# A nanobody against a DUF1330 protein

The target is a DUF1330 domain-containing protein from Actinomycetota, and the sequence shown may be one domain of it.

Target: MAAYLVGIQTIVDSDALNRYIKAALPSMSEFGAKPLAVDLHAEVLEGTQKPPGSRVVIVEFESKEKLLAWYNSDGYQIAMRERVGALDGFALIADGLPT

Starting nanobody: EVQLVESGGGLVQAGGSLRLSCAASGSDDVFYESRWYRQAPGKQRELVASILLGLTTKYVDSVKGRFTISRDNAENTLYLQMNSLKPEDTAVYYCWDSPAVNPDDYYWGQGTQVTVSS

Structure prediction before any mutation:
């Protein structure tokens, strides 16, 4: 059952974000991350609550176990050091439908 | 400013192979999406292949199984491996890159000629 990393964020420091993405790519490849969307201008379709930003990132993993293994990996955690101050907002996990 | 430079084009017989390269100079940017386009004489430029964050690939149906897009992140170079070439693949091939931190921006290469003779 696939799992999805969903980031909803504002860019605070573009140079830091570039370094973070560059540092994260090897671990994403290692753990089979599949980017599905990167949208800087995501729109609220309905609702009155404001999201923390309009940057929406969706990344598919083959399972929640793989996603968590990636997130906790040494490779990704090193990349996370570059992310400090780059983004505000959150990232969450959503389970995919059974296939 | 980022400059994209294609290379690897040339004349090849049908059934042959070529590998196109696109080097991004003047930048250490990570690219969100990279594409190869082609334009044959008298035709509109068409998408051939794309790669998202160096990971997810897409191809136009006419090249599936014959062409492979890839990116070497260490060299910051985009590739198009073209196998089993046909005369209808004759075109100028252009690379296109969009930076990950600002995917509203994009850059075009100058193009490289590929000519496939029968």
């Amino acid at each position: 059952m696939a799992a999805y990393l969903v980031g909803i964020q504002t860019i605070v420091d573009s140079d830091a974000l570039n370094r973070y993405i560059k540092a994260a790519l090897p671990s994403m490849s290692e753990f089979g991350a599949k980017p599905l969307a990167v949208d800087l201008h995501a729109e609220v379709l309905e609702g009155t609550q404001k999201p923390p930003g309009s940057r929406v990132v969706i990344v598919e993993f083959e399972s929640k176990e793989k996603l968590l293994a990636w997130y906790n990996s040494d490779g990704y955690q090193i990349a996370m050091r570059e992310r400090v101050g780059a983004l505000d907002g959150f990232a969450l996990i959503a389970d995919g439908l059974p296939t | 400013e980022v400059q994209l430079v294609e290379s690897g084009g040339g004349l090849v017989q049908a059934g042959g192979s070529l590998r196109l390269s696109c080097a991004a100079s003047g930048s250490d940017d990570v690219f969100y999406e990279s594409r190869w386009y082609r334009q044959a004489p008298g035709k509109q430029r068409e998408l051939v292949a794309s790669i998202l964050l160096g990971l997810t690939t897409k191809y136009v149906d006419s090249v599936k199984g014959r062409f492979t897009i890839s990116r070497d992140n260490a060299e910051n170079t985009l590739y198009l491996q073209m196998n089993s070439l046909k005369p209808e693949d004759t075109a100028v091939y252009y690379c296109w890159d969009s930076p990950a931190v600002n995917p509203d921006d994009y850059y075009w290469g100058q193009g490289t000629q590929v000519t496939v003779s029968s």

Numbering is sequential along each chain and follows no antibody scheme. The site spans a helical stretch of the target from Ser14 to Ser29, strand residues Lys34, Pro35 and Val38, and loop residues including Leu40 and His41. The structures are predictions, and every binding outcome is computed from them rather than measured.

## 1. Position 28

With tryptophan in place of Asp28 in CDR1, the nanobody is a poorer predicted binder. Asp28 makes a backbone hydrogen bond to the target's Asn18 and a salt bridge with its Lys22. Tryptophan adds bulk and removes the charge, and either may matter, but the mutant cannot be placed reliably.

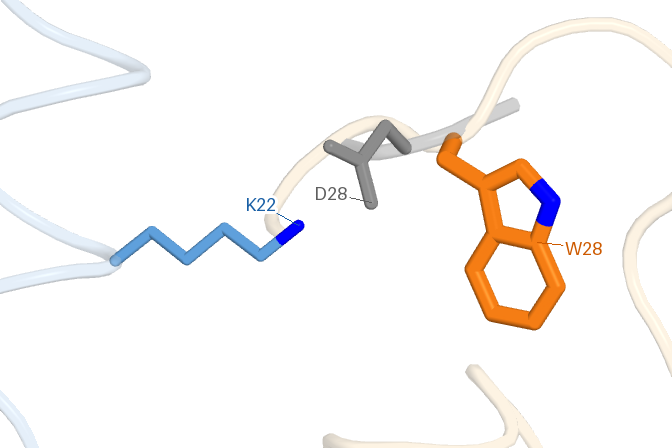
Tryptophan (orange) in place of Asp28 (gray), with the target's Lys22 (blue). Dashes in these pictures mark polar contacts in a single prediction; the description keeps to bonds found in a majority of the models.

## 2. Positions 28 and 100

Glycine in place of Asp28, together with isoleucine in place of Ala100 in CDR3, is predicted to destabilize the complex. Asp28 again loses its charge, and a larger side chain replaces an alanine that grazes the target's Ile21. The binding mode is uncertain, and neither substitution can be singled out.

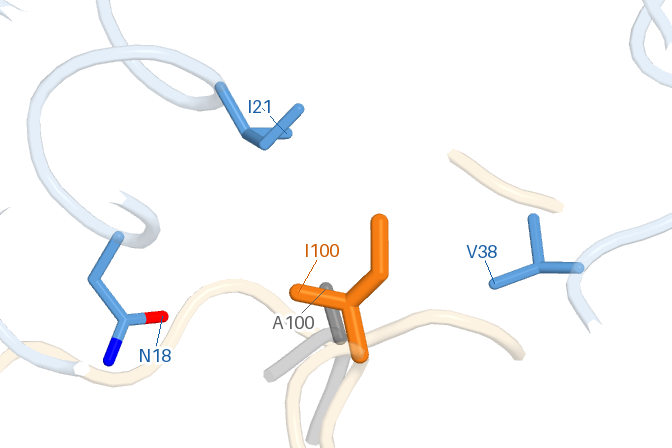
Isoleucine in place of Ala100, with the target's Asn18, Ile21 and Val38.

## 3. Position 56

Serine in place of Thr56 in CDR2 leaves predicted binding about the same. Threonine rests against the target's Lys34, whereas serine only brushes Lys34 and Pro35. The lost methyl group seems to contribute little.

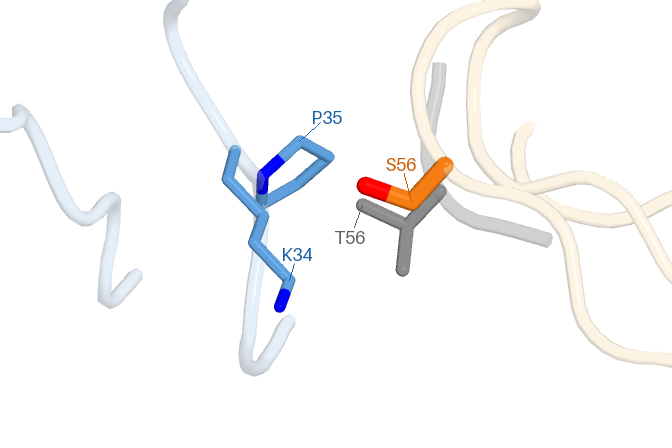
Serine in place of Thr56, with the target's Lys34 and Pro35.

## 4. Position 30

Arginine in place of Val30 in CDR1 is computed to be strongly unfavorable. Valine lies against the target's Ile21 and Lys22 and makes a backbone hydrogen bond to Asn18. The mutant has no dependable pose, but a long, positive side chain plausibly suits neither the nonpolar Ile21 nor the like-charged Lys22.

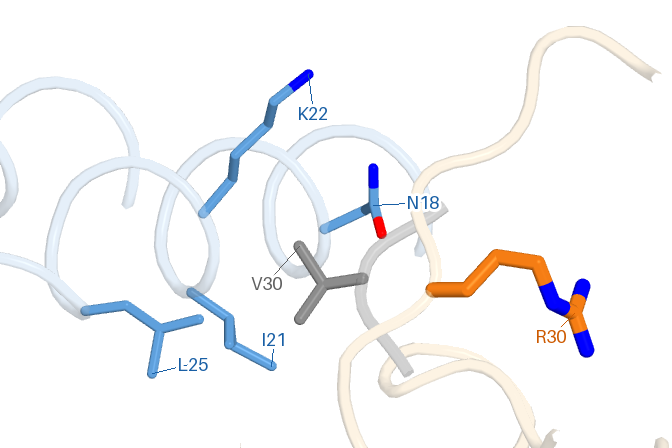
Arginine in place of Val30, laid onto the earlier design's pose, with the target's Asn18, Ile21, Lys22 and Leu25.

## 5. Positions 29 and 30

Methionine in place of Asp29 and isoleucine in place of Val30 together make little difference to predicted binding. Like the aspartate, Met29 only skims the target's Asn18. Ile30 keeps valine's contacts and also reaches the target's Leu25, without net benefit. The starting design remains the current lead.

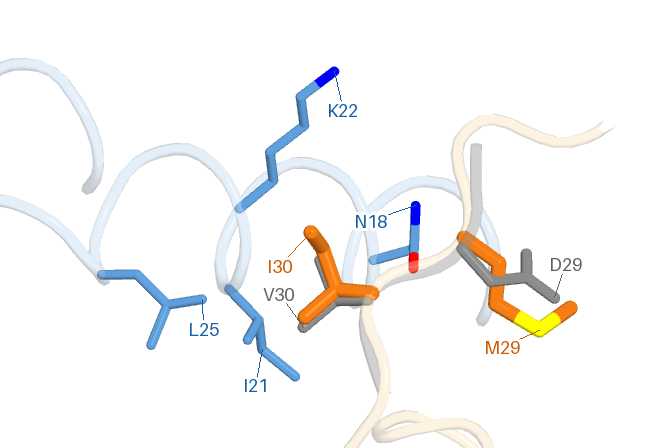
Isoleucine in place of Val30 and methionine in place of Asp29, with the target's Asn18, Ile21, Lys22 and Leu25.

## 6. Position 29

On its own, methionine in place of Asp29 is predicted to stabilize the complex, and this mutant becomes the current lead. Either side chain has only glancing contact with the target's Asn18, so the contacts do not explain the gain. Comparison with the previous mutant suggests that Ile30 offsets it.

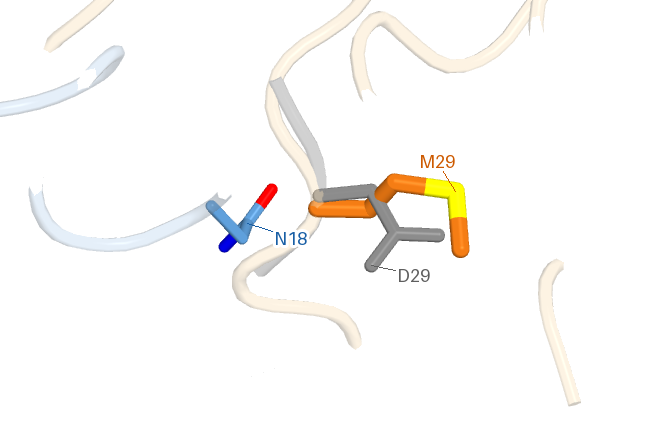
Methionine in place of Asp29, with the target's Asn18.

## 7. Position 101

The mutant with serine in place of Val101 in CDR3 is predicted to bind more weakly than the current lead. Valine sits against the target's Leu17 and Asn18, while serine meets Ser14 instead. The binder's Asn102 also loses contact with the target's Leu40. A small polar group is probably a poor substitute for valine's hydrocarbon beside a leucine.

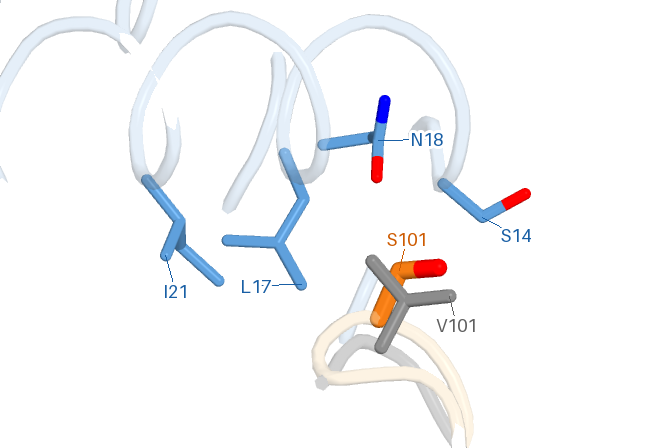
Serine in place of Val101, with the target's Ser14, Leu17, Asn18 and Ile21.

## 8. Position 103

Phenylalanine in place of Pro103 in CDR3 is computed to be unfavorable. The ring keeps proline's contacts with the target's Val38 and Leu40 and adds Asp39, and the binder's Val101 gains Ser14. However, the binder's Leu53 parts from the target's Leu25, and Asn102 from Leu40. The added bulk may shift the nanobody on the site.

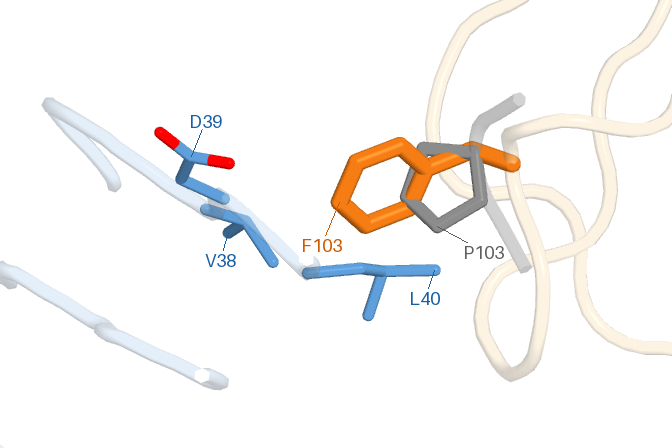
Phenylalanine in place of Pro103, with the target's Val38, Asp39 and Leu40.

## 9. Positions 32 and 103

Histidine in place of Tyr32 in CDR1, paired with threonine in place of Pro103, is computed to be roughly neutral. His32 still meets the target's Val38, while Thr103 keeps Leu40 but gives up Val38.

Elsewhere, the binder's Leu52 gains the target's Leu36, and Thr56 contacts Lys34 and hydrogen-bonds to the backbone of Pro35. In CDR3, Ala100 loses Ile21 and Asn102 loses Leu40. These gains and losses may cancel, and neither substitution is carried forward.

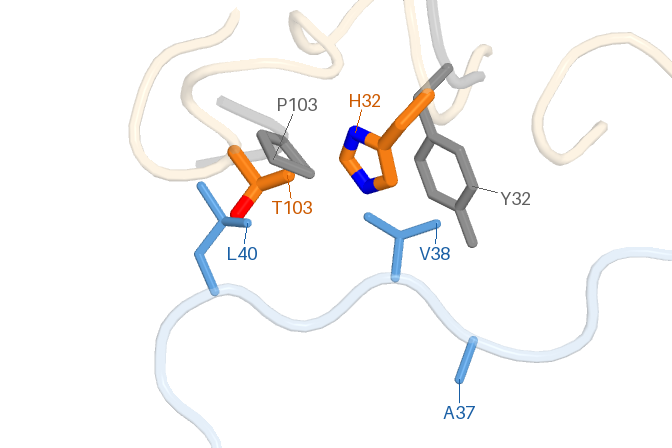
Threonine in place of Pro103 and histidine in place of Tyr32, with the target's Ala37, Val38 and Leu40.

## 10. Position 101

Tryptophan in place of Val101 gives a poorer predicted binder. It retains the target's Leu17 and Asn18 and extends to Ser14, so lost contacts are not the explanation. The broad ring may fit this helical surface less well than compact valine.

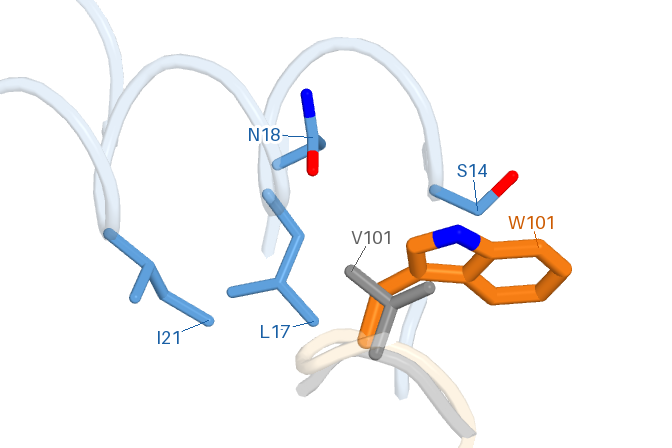
Tryptophan in place of Val101, with the target's Ser14, Leu17, Asn18 and Ile21.

## 11. Position 101

Alanine in place of Val101 is predicted to destabilize the complex. It still touches the target's Leu17 and Asn18, and the binder's Asp104 gains packing against His41. With two fewer carbons, alanine probably buries less nonpolar surface against the same partners.

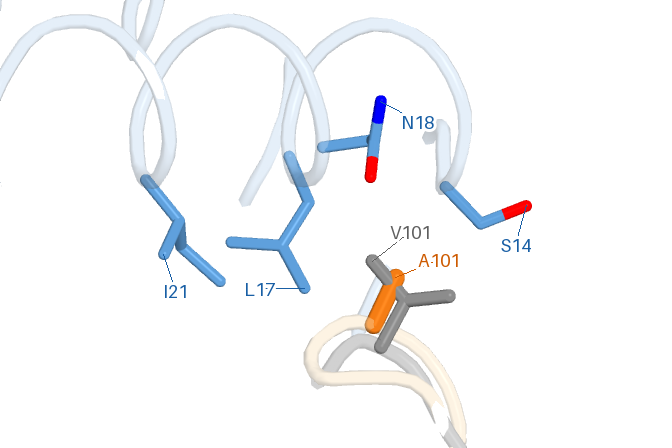
Alanine in place of Val101, with the target's Ser14, Leu17, Asn18 and Ile21.

## 12. Positions 55 and 104

With isoleucine in place of Leu55 in CDR2 and threonine in place of Asp104 in CDR3, the nanobody is predicted to bind more weakly. Leu55 lies against the target's Ser29 and Pro35, but isoleucine, which branches nearer the backbone, only grazes Ser29. Thr104 loses the aspartate's hydrogen bond to the target's His41 and finds no lasting partner. Either loss could be responsible.

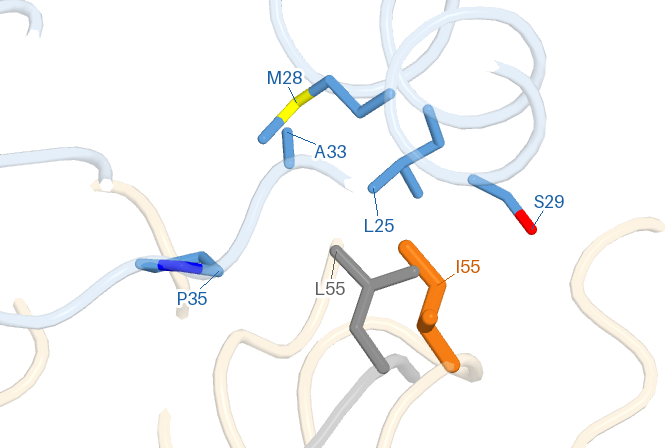
Isoleucine in place of Leu55, with the target's Leu25, Met28, Ser29, Ala33 and Pro35.

## 13. Position 53

Predicted binding is essentially unchanged by phenylalanine in place of Leu53 in CDR2. Both side chains meet the target's Leu25 and Pro35, and the ring also reaches Val38. This nonpolar patch appears to accept the larger group without rewarding it, and Leu53 stays.

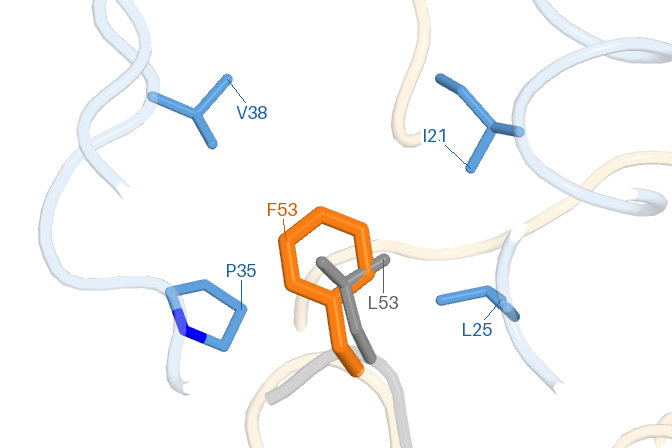
Phenylalanine in place of Leu53, with the target's Ile21, Leu25, Pro35 and Val38.

## 14. Position 101

Glutamine in place of Val101 is computed to be unfavorable. It keeps the target's Asn18 but trades Leu17 for Ser14. The binder's Asn102 loses Leu40, although Thr56 gains a hydrogen bond to the backbone of Pro35. Taken with serine, tryptophan and alanine, this suggests that position 101 needs both valine's moderate size and its nonpolar character.

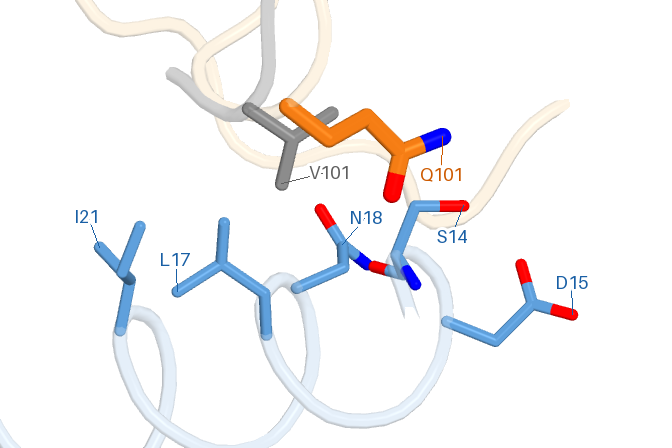
Glutamine in place of Val101, with the target's Ser14, Asp15, Leu17, Asn18 and Ile21.

## 15. Position 32

Leucine in place of Tyr32 yields a better predicted binder, which becomes the current lead and retains Met29. The partner is the target's Val38 both before and after. An aliphatic side chain may fit against this valine better than the rings of tyrosine or histidine, though the contacts alone do not show why.

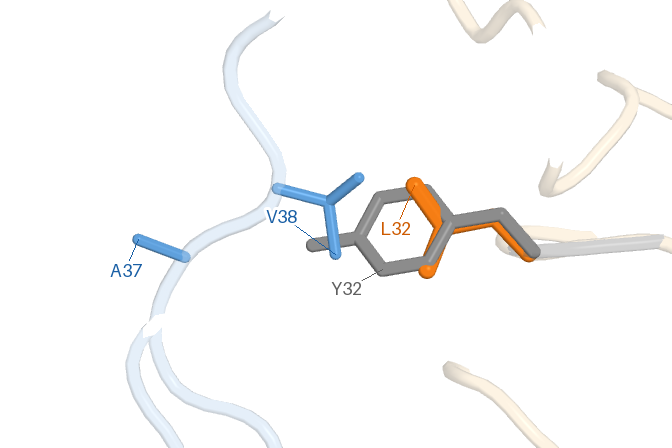
Leucine in place of Tyr32, with the target's Ala37 and Val38.

## 16. Positions 52 and 106

The mutant with isoleucine in place of Leu52 in CDR2 and histidine in place of Tyr106 in CDR3 is predicted to bind more tightly, and both substitutions are kept. Leucine only brushes the target's Pro35, whereas isoleucine settles against its nonpolar ring. Neither residue at position 106 has a persistent target contact. Closer packing at Pro35 is a plausible cause, but neither substitution is tested alone.

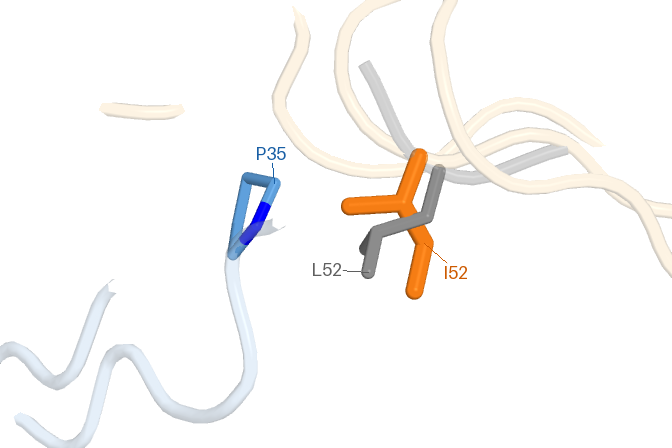
Isoleucine in place of Leu52, with the target's Pro35.

## What the target asks of a binder

The best design carries Met29, Leu32, Ile52 and His106. It is a far better predicted binder than the starting nanobody, and its interface is modelled with confidence.

Final nanobody: EVQLVESGGGLVQAGGSLRLSCAASGSDMVFLESRWYRQAPGKQRELVASIILGLTTKYVDSVKGRFTISRDNAENTLYLQMNSLKPEDTAVYYCWDSPAVNPDDHYWGQGTQVTVSS

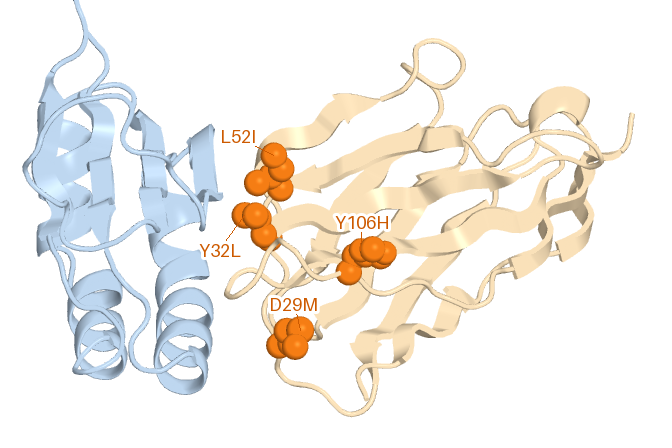
The final complex, with the target in pale blue, the binder in pale orange and side chains that differ from the start as orange spheres.

Along the target's helical stretch, the predictions favor compact nonpolar side chains: the binder's Val30 against Ile21 and Lys22, and Val101 against Leu17 and Asn18. On the strand they favor aliphatic packing, with Leu32 on Val38 and Ile52, Leu53 and Leu55 around Pro35. Pro103 covers the target's Leu40, and Met29 is preferred to aspartate for reasons that remain unclear.

The hydrogen bonds that persist are backbone bonds from Asp28 and Val30 to the target's Asn18, and the bond from Asp104 to His41. Asp28 appears worth keeping, although its initial salt bridge is not seen in the final model.

The predictions disfavor arginine at position 30 most strongly. They also argue against bulky rings at 28, 101 and 103, and against smaller or polar residues at 101. Reaching an extra target residue is not in itself a computed gain.